Tuning a nanobody against an Mth938-like domain

The nanobody covers a surface of the Mth938-like domain-containing protein from Profftella that centres on a loop of mixed acidic and hydrophobic residues. A helix and a polar stretch near the N-terminus complete the patch. All structures here are predicted, and each verdict on binding is computed from them rather than measured.

Target sequence: MELKKIINTKHQTIVAYTNYGVKFRNGIFYTKSFLVSPEIDPIFWSINKYNFLTKKDFIHISKFNPSVVILGTGNIQHFIHPKLTYILTQKNIGIECMNNQAACRTYNILVSDDIKAMLALILD

Starting nanobody: QVQLQESGGGLVQAGGSLRLSCAASGSVPPNRPRTWYRQAPGKQREWVATMQRDGDAVYASSVEGRFTLSRDNAKNTVYLQMNSLKPEDTAVYYCNLRQRGEGYWGQGTQVTVSS

Here is the predicted structure of the unmutated complex.
Amino acid sequence: MELKKIINTKHQTIVAYTNYGVKFRNGIFYTKSFLVSPEIDPIFWSINKYNFLTKKDFIHISKFNPSVVILGTGNIQHFIHPKLTYILTQKNIGIECMNNQAACRTYNILVSDDIKAMLALILD
Amino acid sequence: QVQLQESGGGLVQAGGSLRLSCAASGSVPPNRPRTWYRQAPGKQREWVATMQRDGDAVYASSVEGRFTLSRDNAKNTVYLQMNSLKPEDTAVYYCNLRQRGEGYWGQGTQVTVSS
């Protein structure tokens, strides 16, 4: 499944999402969950399913101090209990949960608008 | 053109310390985030720590409390102070930064921790 290409030479964007992984504009393909932001190359993330998320994961994410976290919970959107994400709210960090295809698309849009977004993508 | 050079690796006994340096040259602001990764033989490359633009650092859980990042803006250099080293810390350590859609990597520096 190909995502709409956003022509922006300023930022590394996602060009394809499949059930098997994510391809960035530089051609690198990631098959495991990751965290990424515009100034940091993808960071391996050991979570492989939404129901393994803990408060500790969101405390860790909050230390990057993004403006907004885009959380892809898998092929479909899953509910994430507000108790897990409370640290983000306390720090005025937005969080949006959605399926992975929407998450990749939303991340690309935010990055092209120079928003300090962090994409947290769970790949099973 | 941006270039990164790591230094400070070596052989050290368990419990010892090393300080790695990542010097950047070329057209790169000193506050550009700088990330350390490591790769042990036969294993996937593992994120270690990131020095953020604002000077705050984020660490992998396996190194938090033992490793400390610091930055010297005048030399465009980020340091990774590694204390209480364990044999499990044995790896090639790589420095990375991103600028204008491009990722830059150094050549790596070997850290070996003997028991």
């Amino acid at each position: 499944m190909e995502l709409k290409k956003i022509i922006n030479t300023k930022h590394q964007t996602i060009v394809a999402y499949t059930n098997y992984g994510v391809k960035f504009r530089n051609g690198i393909f990631y098959t495991k969950s990751f965290l990424v932001s515009p100034e940091i190359d993808p960071i391996f993330w050991s979570i492989n399913k939404y129901n393994f998320l803990t408060k500790k994961d969101f405390i860790h994410i909050s230390k990057f101090n993004p403006s907004v976290v885009i959380l892809g919970t898998g092929n479909i959107q899953h509910f994430i209990h507000p108790k897990l994400t409370y640290i983000l709210t306390q720090k005025n960090i937005g969080i949006e949960c959605m399926n992975n295809q929407a998450a990749c698309r939303t991340y690309n849009i935010l990055v092209s608008d120079d928003i300090k977004a962090m994409l947290a993508l769970i790949l099973d | 053109q941006v270039q990164l050079q790591e230094s400070g690796g070596g052989l050290v006994q368990a419990g010892g310390s090393l300080r790695l340096s990542c010097a950047a040259s070329g057209s790169v602001p000193p506050n550009r985030p700088r990330t350390w990764y490591r790769q042990a033989p036969g294993k996937q490359r593992e994120w270690v720590a990131t020095m953020q633009r604002d000077g705050d650092a984020v660490y992998a859980s396996s190194v938090e409390g033992r490793f400390t990042l610091s930055r010297d803006n005048a030399k465009n250099t980020v340091y990774l102070q590694m204390n209480s080293l364990k044999p499990e810390d044995t790896a090639v350590y790589y420095c990375n930064l991103r600028q204008r859609g491009e990722g830059y990597w150094g050549q790596g520096t070997q850290v070996t921790v003997s028991s």

Numbering runs sequentially along each chain and follows no antibody scheme. The target's central loop carries Glu39, Ile40 and Asp41, its helix His60, Lys63 and Phe64, and its N-terminal stretch Lys10 and Gln12. Every mutation is made in the binder, and each trial is compared with the current lead, initially the starting nanobody.

Trial 1. Binder Tyr59 in CDR2 grazes target His60, while Arg98 in CDR3 lies against target Gln12, Glu39, Ile40 and Asp41, forming a salt bridge with the last. Does p.Tyr59Gly/p.Arg98Thr weaken binding?

Prediction: Yes, severely. No reliable pose emerges, so there are no new contacts to read. Threonine is probably too short and too neutral to replace arginine at the acidic loop, although glycine at 59 may also loosen the binder's fold.

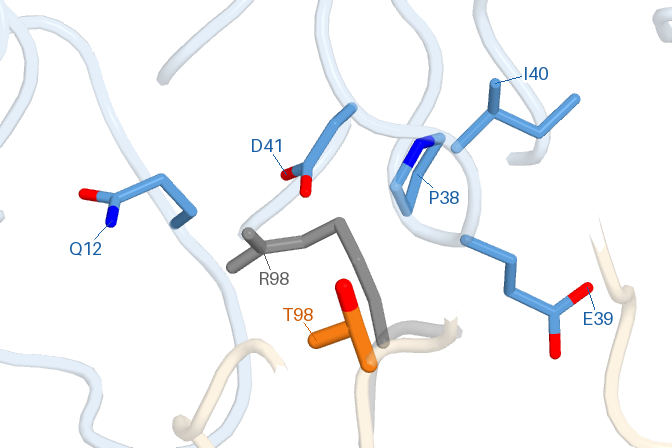
The p.Arg98Thr variant is laid onto the earlier pose beside target Gln12 and Pro38 to Asp41, with the old side chain gray, the new one orange and target residues blue. Each close-up shows one of several predicted models, with close polar atoms joined by dashes; the text counts only contacts that most of the models share.

Trial 2. Binder Pro33 in CDR1 rests on target Glu39, with which binder Arg53 in CDR2 forms a salt bridge. In your opinion, does p.Pro33Ser/p.Arg53Gln push affinity up or down?

Prediction: Neither direction, it seems, and the lead stays. Ser33 touches and hydrogen-bonds to target Glu39, which Gln53 only brushes. Binder Arg32 also loses its salt bridge to that glutamate, and binder Asn96 its hydrogen bond to target Asp41. The serine's new bond may offset some of these losses.

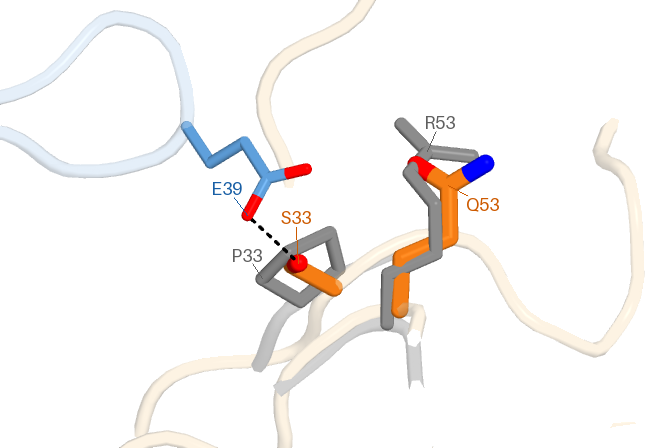
The mutations p.Pro33Ser/p.Arg53Gln are shown with target Glu39.

Trial 3. Binder Gln52 in CDR2 hydrogen-bonds to the backbone of target Lys63 and leans on target Phe64. Is p.Gln52Met harmful or helpful to the complex?

Prediction: Helpful, and this variant becomes the current lead. Met52 gives up the hydrogen bond but contacts both Ile40 and Phe64 of the target. A flexible nonpolar side chain likely suits these hydrophobic neighbours better than an amide does.

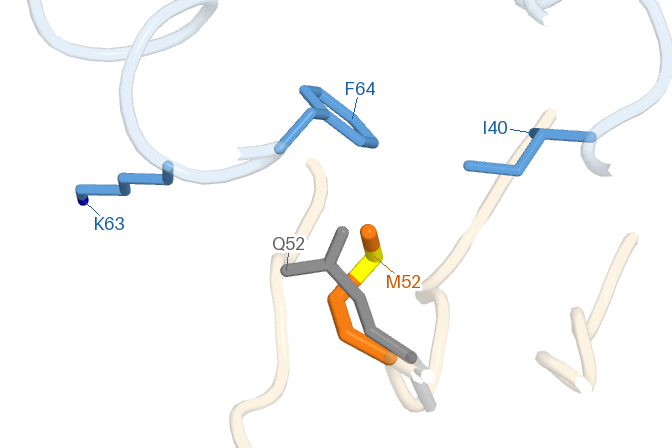
The mutation p.Gln52Met is shown with target Ile40, Lys63 and Phe64.

Trial 4. Binder Arg53 pairs its charge with target Glu39. Would p.Arg53Lys leave the nanobody binding any differently from the current lead?

Prediction: Yes, more weakly. Lys53 keeps the charge but finds no lasting contact, perhaps lacking arginine's reach and forked hydrogen-bonding tip. Glutamine is tolerated here in trial 2, but there it comes with a serine that may compensate.

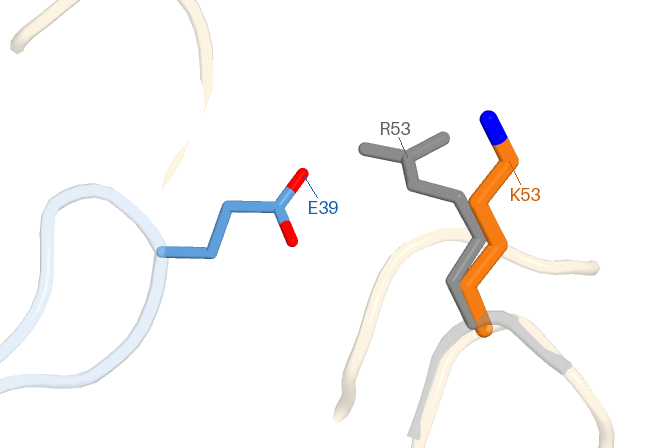
The mutation p.Arg53Lys is shown with target Glu39.

Trial 5. Binder Pro33 sits against target Glu39, and Gly101 in CDR3 shares a backbone-to-backbone hydrogen bond with target Lys10. Is p.Pro33Gly/p.Gly101Pro likely to strengthen binding?

Prediction: No, it probably weakens it greatly. The binder cannot be placed with confidence. Glycine may slacken CDR1, while proline restricts the CDR3 backbone and removes its amide hydrogen at 101; either could be responsible.

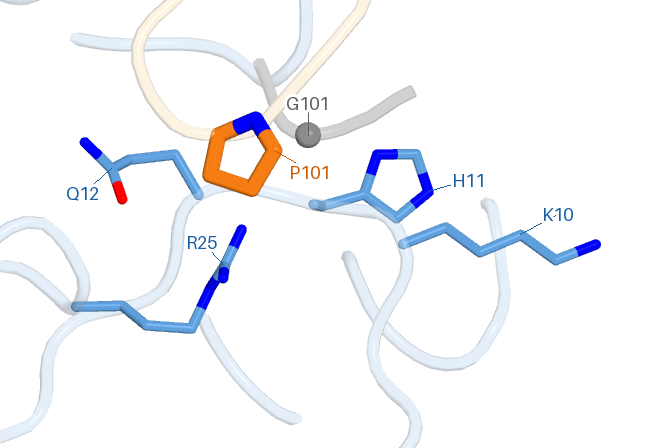
The p.Gly101Pro variant is laid onto the earlier pose near target Lys10, His11, Gln12 and Arg25.

Trial 6. Binder Pro33 touches target Glu39, and binder Arg98 spans target Gln12 and Glu39 to Asp41. Does p.Pro33Asn/p.Arg98Tyr weaken binding?

Prediction: Yes, by a wide margin. The binder docks differently, with Asn33 bonding to the backbone of target Asp41 and Tyr98 lying against target Tyr30, Pro42, Ile43 and Phe44. A neutral ring may suit the acidic site poorly, though the two mutations cannot be separated.

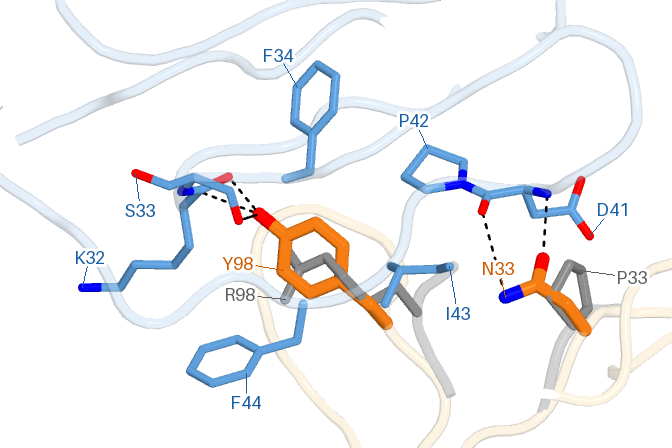
The mutations p.Pro33Asn/p.Arg98Tyr appear near target Lys32 to Phe34 and Asp41 to Phe44, with the old binder laid onto the new pose.

Trial 7. Binder Arg32 pairs with target Glu39, and binder Val58 rests on target Lys63 and Phe64. In CDR3, Arg98 holds the acidic loop and Gly101 bonds to target Lys10. Which way do you think p.Arg32Asn/p.Val58His/p.Arg98Gln/p.Gly101Tyr moves affinity?

Prediction: Down, steeply, with no trustworthy pose. Removing two positive charges that face the acidic loop is a plausible cause, but added bulk at 58 and 101 could matter too.

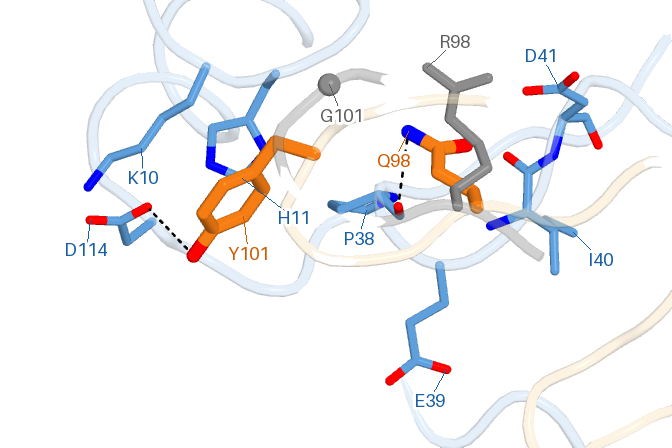
The mutations p.Arg98Gln/p.Gly101Tyr are shown with target Lys10, His11 and Pro38 to Asp41.

Trial 8. Binder Thr50 in CDR2 sits against target Ile40, while Arg100 in CDR3 skims target Lys10. Is p.Thr50Arg/p.Arg100Lys harmful or helpful to the complex?

Prediction: Very harmful. The pose shifts, with Arg50 pairing with target Glu39 and touching target Ile40 and Phe64, while Lys100 has no stable partner. Binder Tyr37 and Arg45 gain contacts with target Asp41, but binder Arg32 and Pro33 leave target Glu39, and Tyr37 loses a hydrogen bond to target Pro42. Arginine seems too large for position 50, even though new salt bridges form.

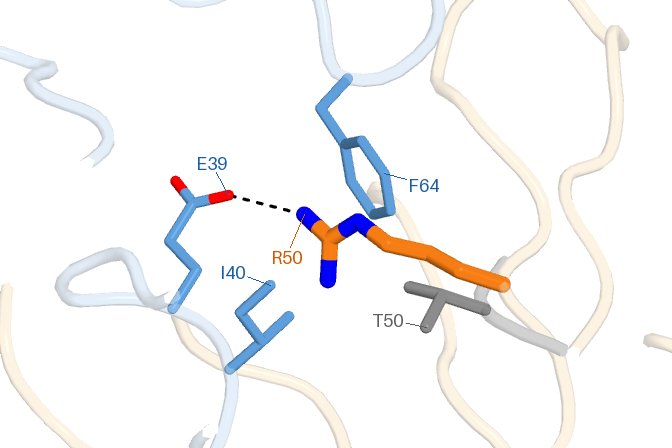
The mutation p.Thr50Arg is shown with target Glu39, Ile40 and Phe64.

Trial 9. Binder Asp56 in CDR2 has no consistent contact with the target. Would p.Asp56Gln make the nanobody bind any differently?

Prediction: No, essentially no differently, so the lead is unchanged. Gln56 also finds no partner, which probably explains why losing the charge matters little.

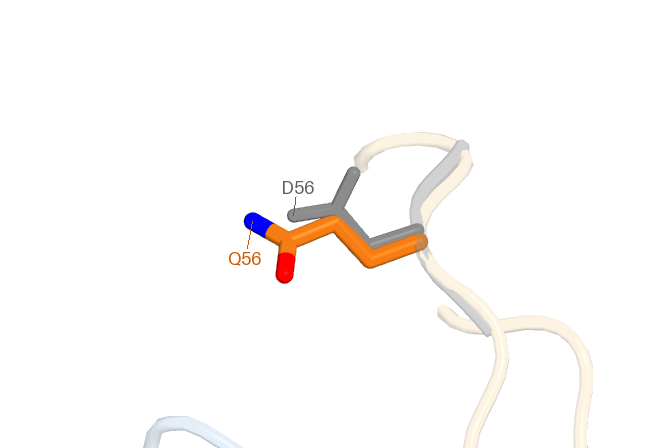
The mutation p.Asp56Gln is shown with no target residue close enough to draw.

Trial 10. Binder Arg32 in CDR1 forms a salt bridge with target Glu39. Is p.Arg32Leu likely to strengthen binding?

Prediction: No, it is probably neutral, and it is not kept. Leu32 hardly reaches target Glu39, and binder Arg98 loses its packing against target Ile40 and Asp41. This bridge appears dispensable, perhaps because binder Arg53 engages the same glutamate.

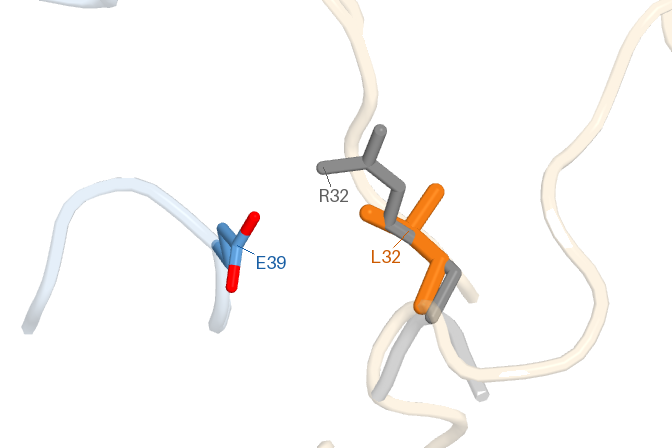
The mutation p.Arg32Leu is shown with target Glu39.

Trial 11. The current lead still carries Asp56, which lacks a regular target partner. Does p.Asp56Gly weaken binding?

Prediction: No, binding looks unaffected, and the lead stays. Gly56 makes no lasting contact either, suggesting that this side chain contributes little to the interface.

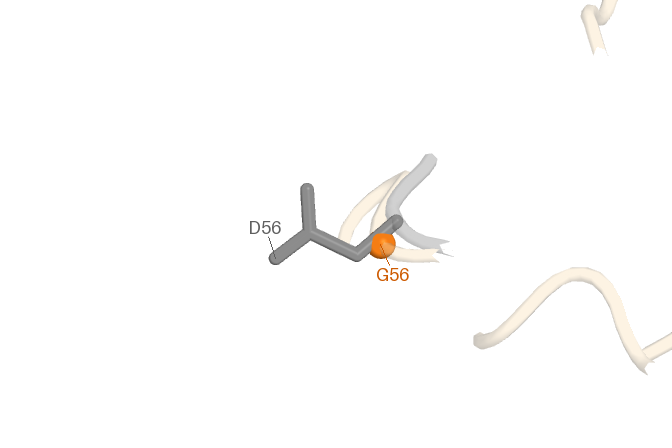
The mutation p.Asp56Gly is shown with no target residue within drawing range.

Trial 12. Binder Asn31 has no settled contact, binder Arg32 and Arg98 pair with target Glu39 and Asp41 respectively, and binder Arg100 grazes target Lys10. Would you expect p.Asn31Thr/p.Arg32Tyr/p.Arg98Gln/p.Arg100Asn to push affinity up or down?

Prediction: Far down. Thr31 remains unengaged, Tyr32 and Asn100 only brush target Glu39 and Lys10 respectively, and Gln98 merely skims target Gln12 and Pro38 to Asp41. Both salt bridges are gone. Since position 32 tolerates leucine, the change at 98 is the likelier cause, though it is not isolated.

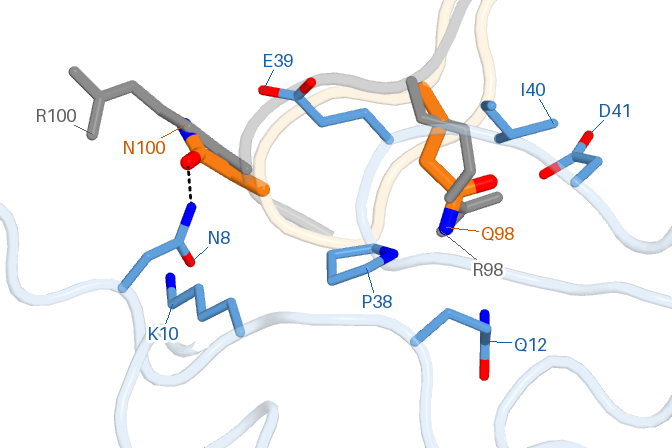
The mutations p.Arg98Gln/p.Arg100Asn are shown with target Lys10, Gln12 and Pro38 to Asp41.

Trial 13. Binder Arg98 lies along the acidic loop and pairs with target Asp41, while Gly103 in CDR3 has no stable contact. Is p.Arg98Lys/p.Gly103Ser harmful or helpful to the complex?

Prediction: Helpful, and both mutations join the current lead. Lys98 keeps the salt bridge, fits along target Pro38 to Asp41 and hydrogen-bonds to the backbones of target Ser37 and Ile40. Ser103 bonds to target Asp41, and the backbone of binder Gly101 to target Gln12. The gain plausibly comes from adding hydrogen bonds while preserving the charge, and either mutation may contribute.

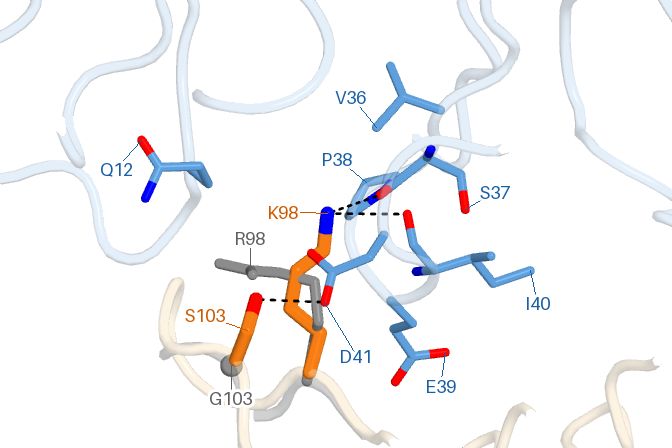
The mutations p.Arg98Lys/p.Gly103Ser are shown with target Gln12 and Val36 to Asp41.

Trial 14. Binder Met52 contacts target Ile40 and Phe64, and binder Asp56 is unengaged. In CDR3, Arg100 brushes target Lys10, and the Gly101 backbone bonds to target Lys10 and Gln12. Would p.Met52Leu/p.Asp56Gln/p.Arg100Tyr/p.Gly101Gln leave the nanobody binding any differently?

Prediction: Yes, more strongly, and all four pass into the current lead. Leu52 rests on target Phe64, Gln56 stays free, and Tyr100 lies against target Lys10. Gln101 keeps the backbone bond to target Gln12, touches target His11 and Arg25, and hydrogen-bonds to that arginine and the backbone of target Thr9. Target Asp41 loses its salt bridge with binder Lys98 and its backbone bond with binder Tyr37. Fuller coverage of the N-terminal stretch may outweigh those losses, but no single mutation can take the credit.

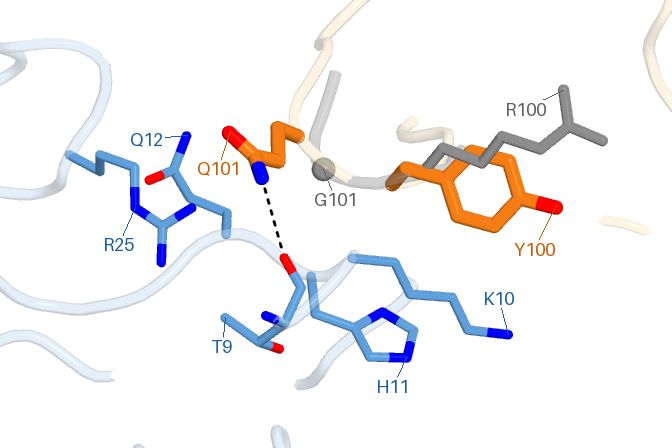
The mutations p.Arg100Tyr/p.Gly101Gln are shown with target Thr9 to Gln12 and Arg25.

Trial 15. Binder Arg32 and Pro33 meet target Glu39, binder Val58 touches target Lys63 and Phe64, and Asn96 in CDR3 hydrogen-bonds to target Asp41. Is p.Arg32Thr/p.Pro33Glu/p.Val58Leu/p.Asn96Arg likely to strengthen binding?

Prediction: No, it probably weakens it drastically. No dependable placement is found, so reasons are tentative. Glu33 may repel target Glu39, and the larger side chains at 58 and 96 may crowd the interface.

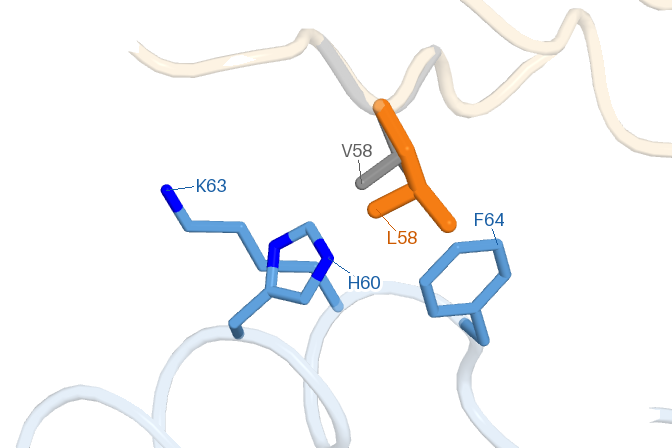
The p.Val58Leu variant is laid onto the earlier pose beside target His60, Lys63 and Phe64.

Trial 16. Binder Pro33 and Arg53 engage target Glu39, Thr35 in CDR1 grazes target Ile40, and binder Tyr100 leans on target Lys10. Does p.Pro33Tyr/p.Thr35Gly/p.Arg53Ser/p.Tyr100Phe weaken binding?

Prediction: Yes, greatly. The binder moves to another patch, where Tyr33 and Ser53 hydrogen-bond to target Glu96 and Tyr33 also meets target Thr106 and Leu110. Phe100 skims target Ile109, and Gly35 has no partner. Adding a bulky ring beside target Glu39 while removing a salt bridge to it may undo the original fit.

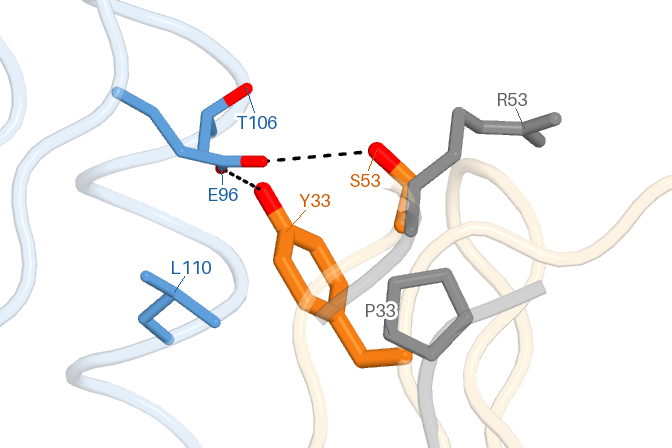
The mutations p.Pro33Tyr/p.Arg53Ser appear near target Glu96, Thr106 and Leu110, with the old binder laid onto the new pose.

Trial 17. Binder Pro33 rests on target Glu39, while binder Lys98 follows target Pro38 to Asp41 and bonds to the backbone of target Ser37. In your view, does p.Pro33Thr/p.Lys98Tyr send affinity up or down?

Prediction: Down, sharply. In an altered pose, Thr33 hydrogen-bonds to target Asp41 and touches target Ile40 and Ile43. Tyr98 settles among target Tyr30, Lys32, Phe34 and Pro42 to Phe44, bonding to that lysine's backbone. The echo of trial 6 suggests that tyrosine draws CDR3 toward a more hydrophobic patch, although both trials also replace Pro33.

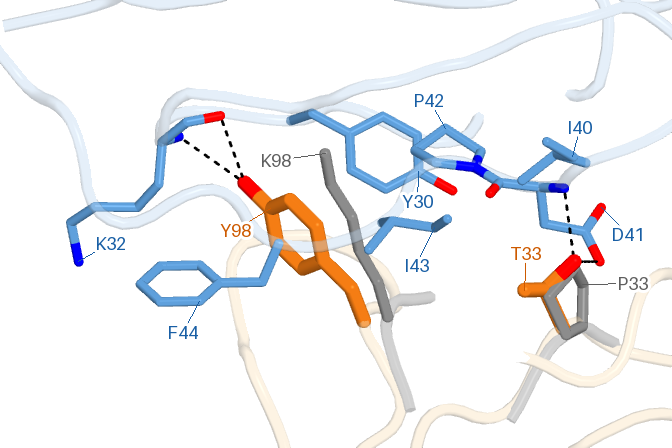
The mutations p.Pro33Thr/p.Lys98Tyr appear near target Tyr30, Lys32 and Ile40 to Phe44, with the old binder laid onto the new pose.

The best design overall comes from trial 14 and differs from the start by p.Gln52Leu/p.Asp56Gln/p.Arg98Lys/p.Arg100Tyr/p.Gly101Gln/p.Gly103Ser. Its interface is modelled with confidence, and it is predicted to bind far better than the starting nanobody.

Final sequence: QVQLQESGGGLVQAGGSLRLSCAASGSVPPNRPRTWYRQAPGKQREWVATMLRDGQAVYASSVEGRFTLSRDNAKNTVYLQMNSLKPEDTAVYYCNLKQYQESYWGQGTQVTVSS

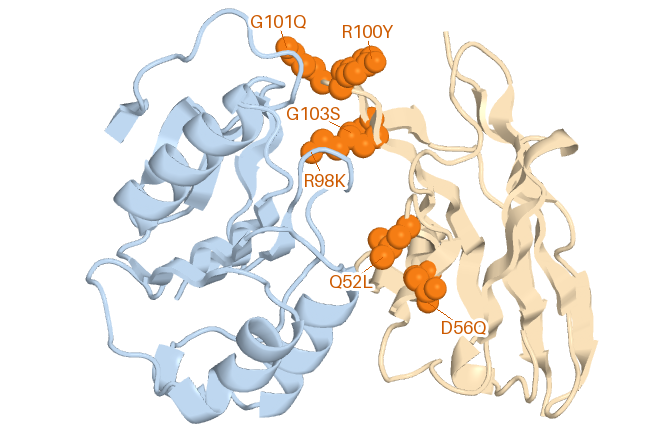
The whole final complex is shown with the target pale blue, the binder pale orange and side chains that differ from the start as orange spheres.

At the target's acidic loop, the predictions favor a long, positive side chain at binder position 98. Lysine and arginine both serve, whereas every variant with a neutral residue there fares far worse, always alongside other mutations. Binder Asn96 and Ser103 supply hydrogen bonds to target Asp41. Facing target Glu39, arginine is preferred to lysine at binder position 53, position 33 seems suited to compact proline or serine, and Arg32 can give way to leucine.

At the target's hydrophobic residues and helix, the predictions favor a nonpolar side chain at binder position 52, supported by Thr50, Val58 and framework Trp47, while binder Glu64 pairs with target Lys63. Binder Tyr100 and Gln101, introduced with other changes, offer a ring and an amide to the target's N-terminal stretch, and binder position 56 appears free to vary. The combinations to avoid include those that remove the charge at 98, put arginine at 50 or 96, place a bulky or acidic residue at 33, or put proline at 101. New contacts gained by displacing the binder consistently come with weaker predicted binding.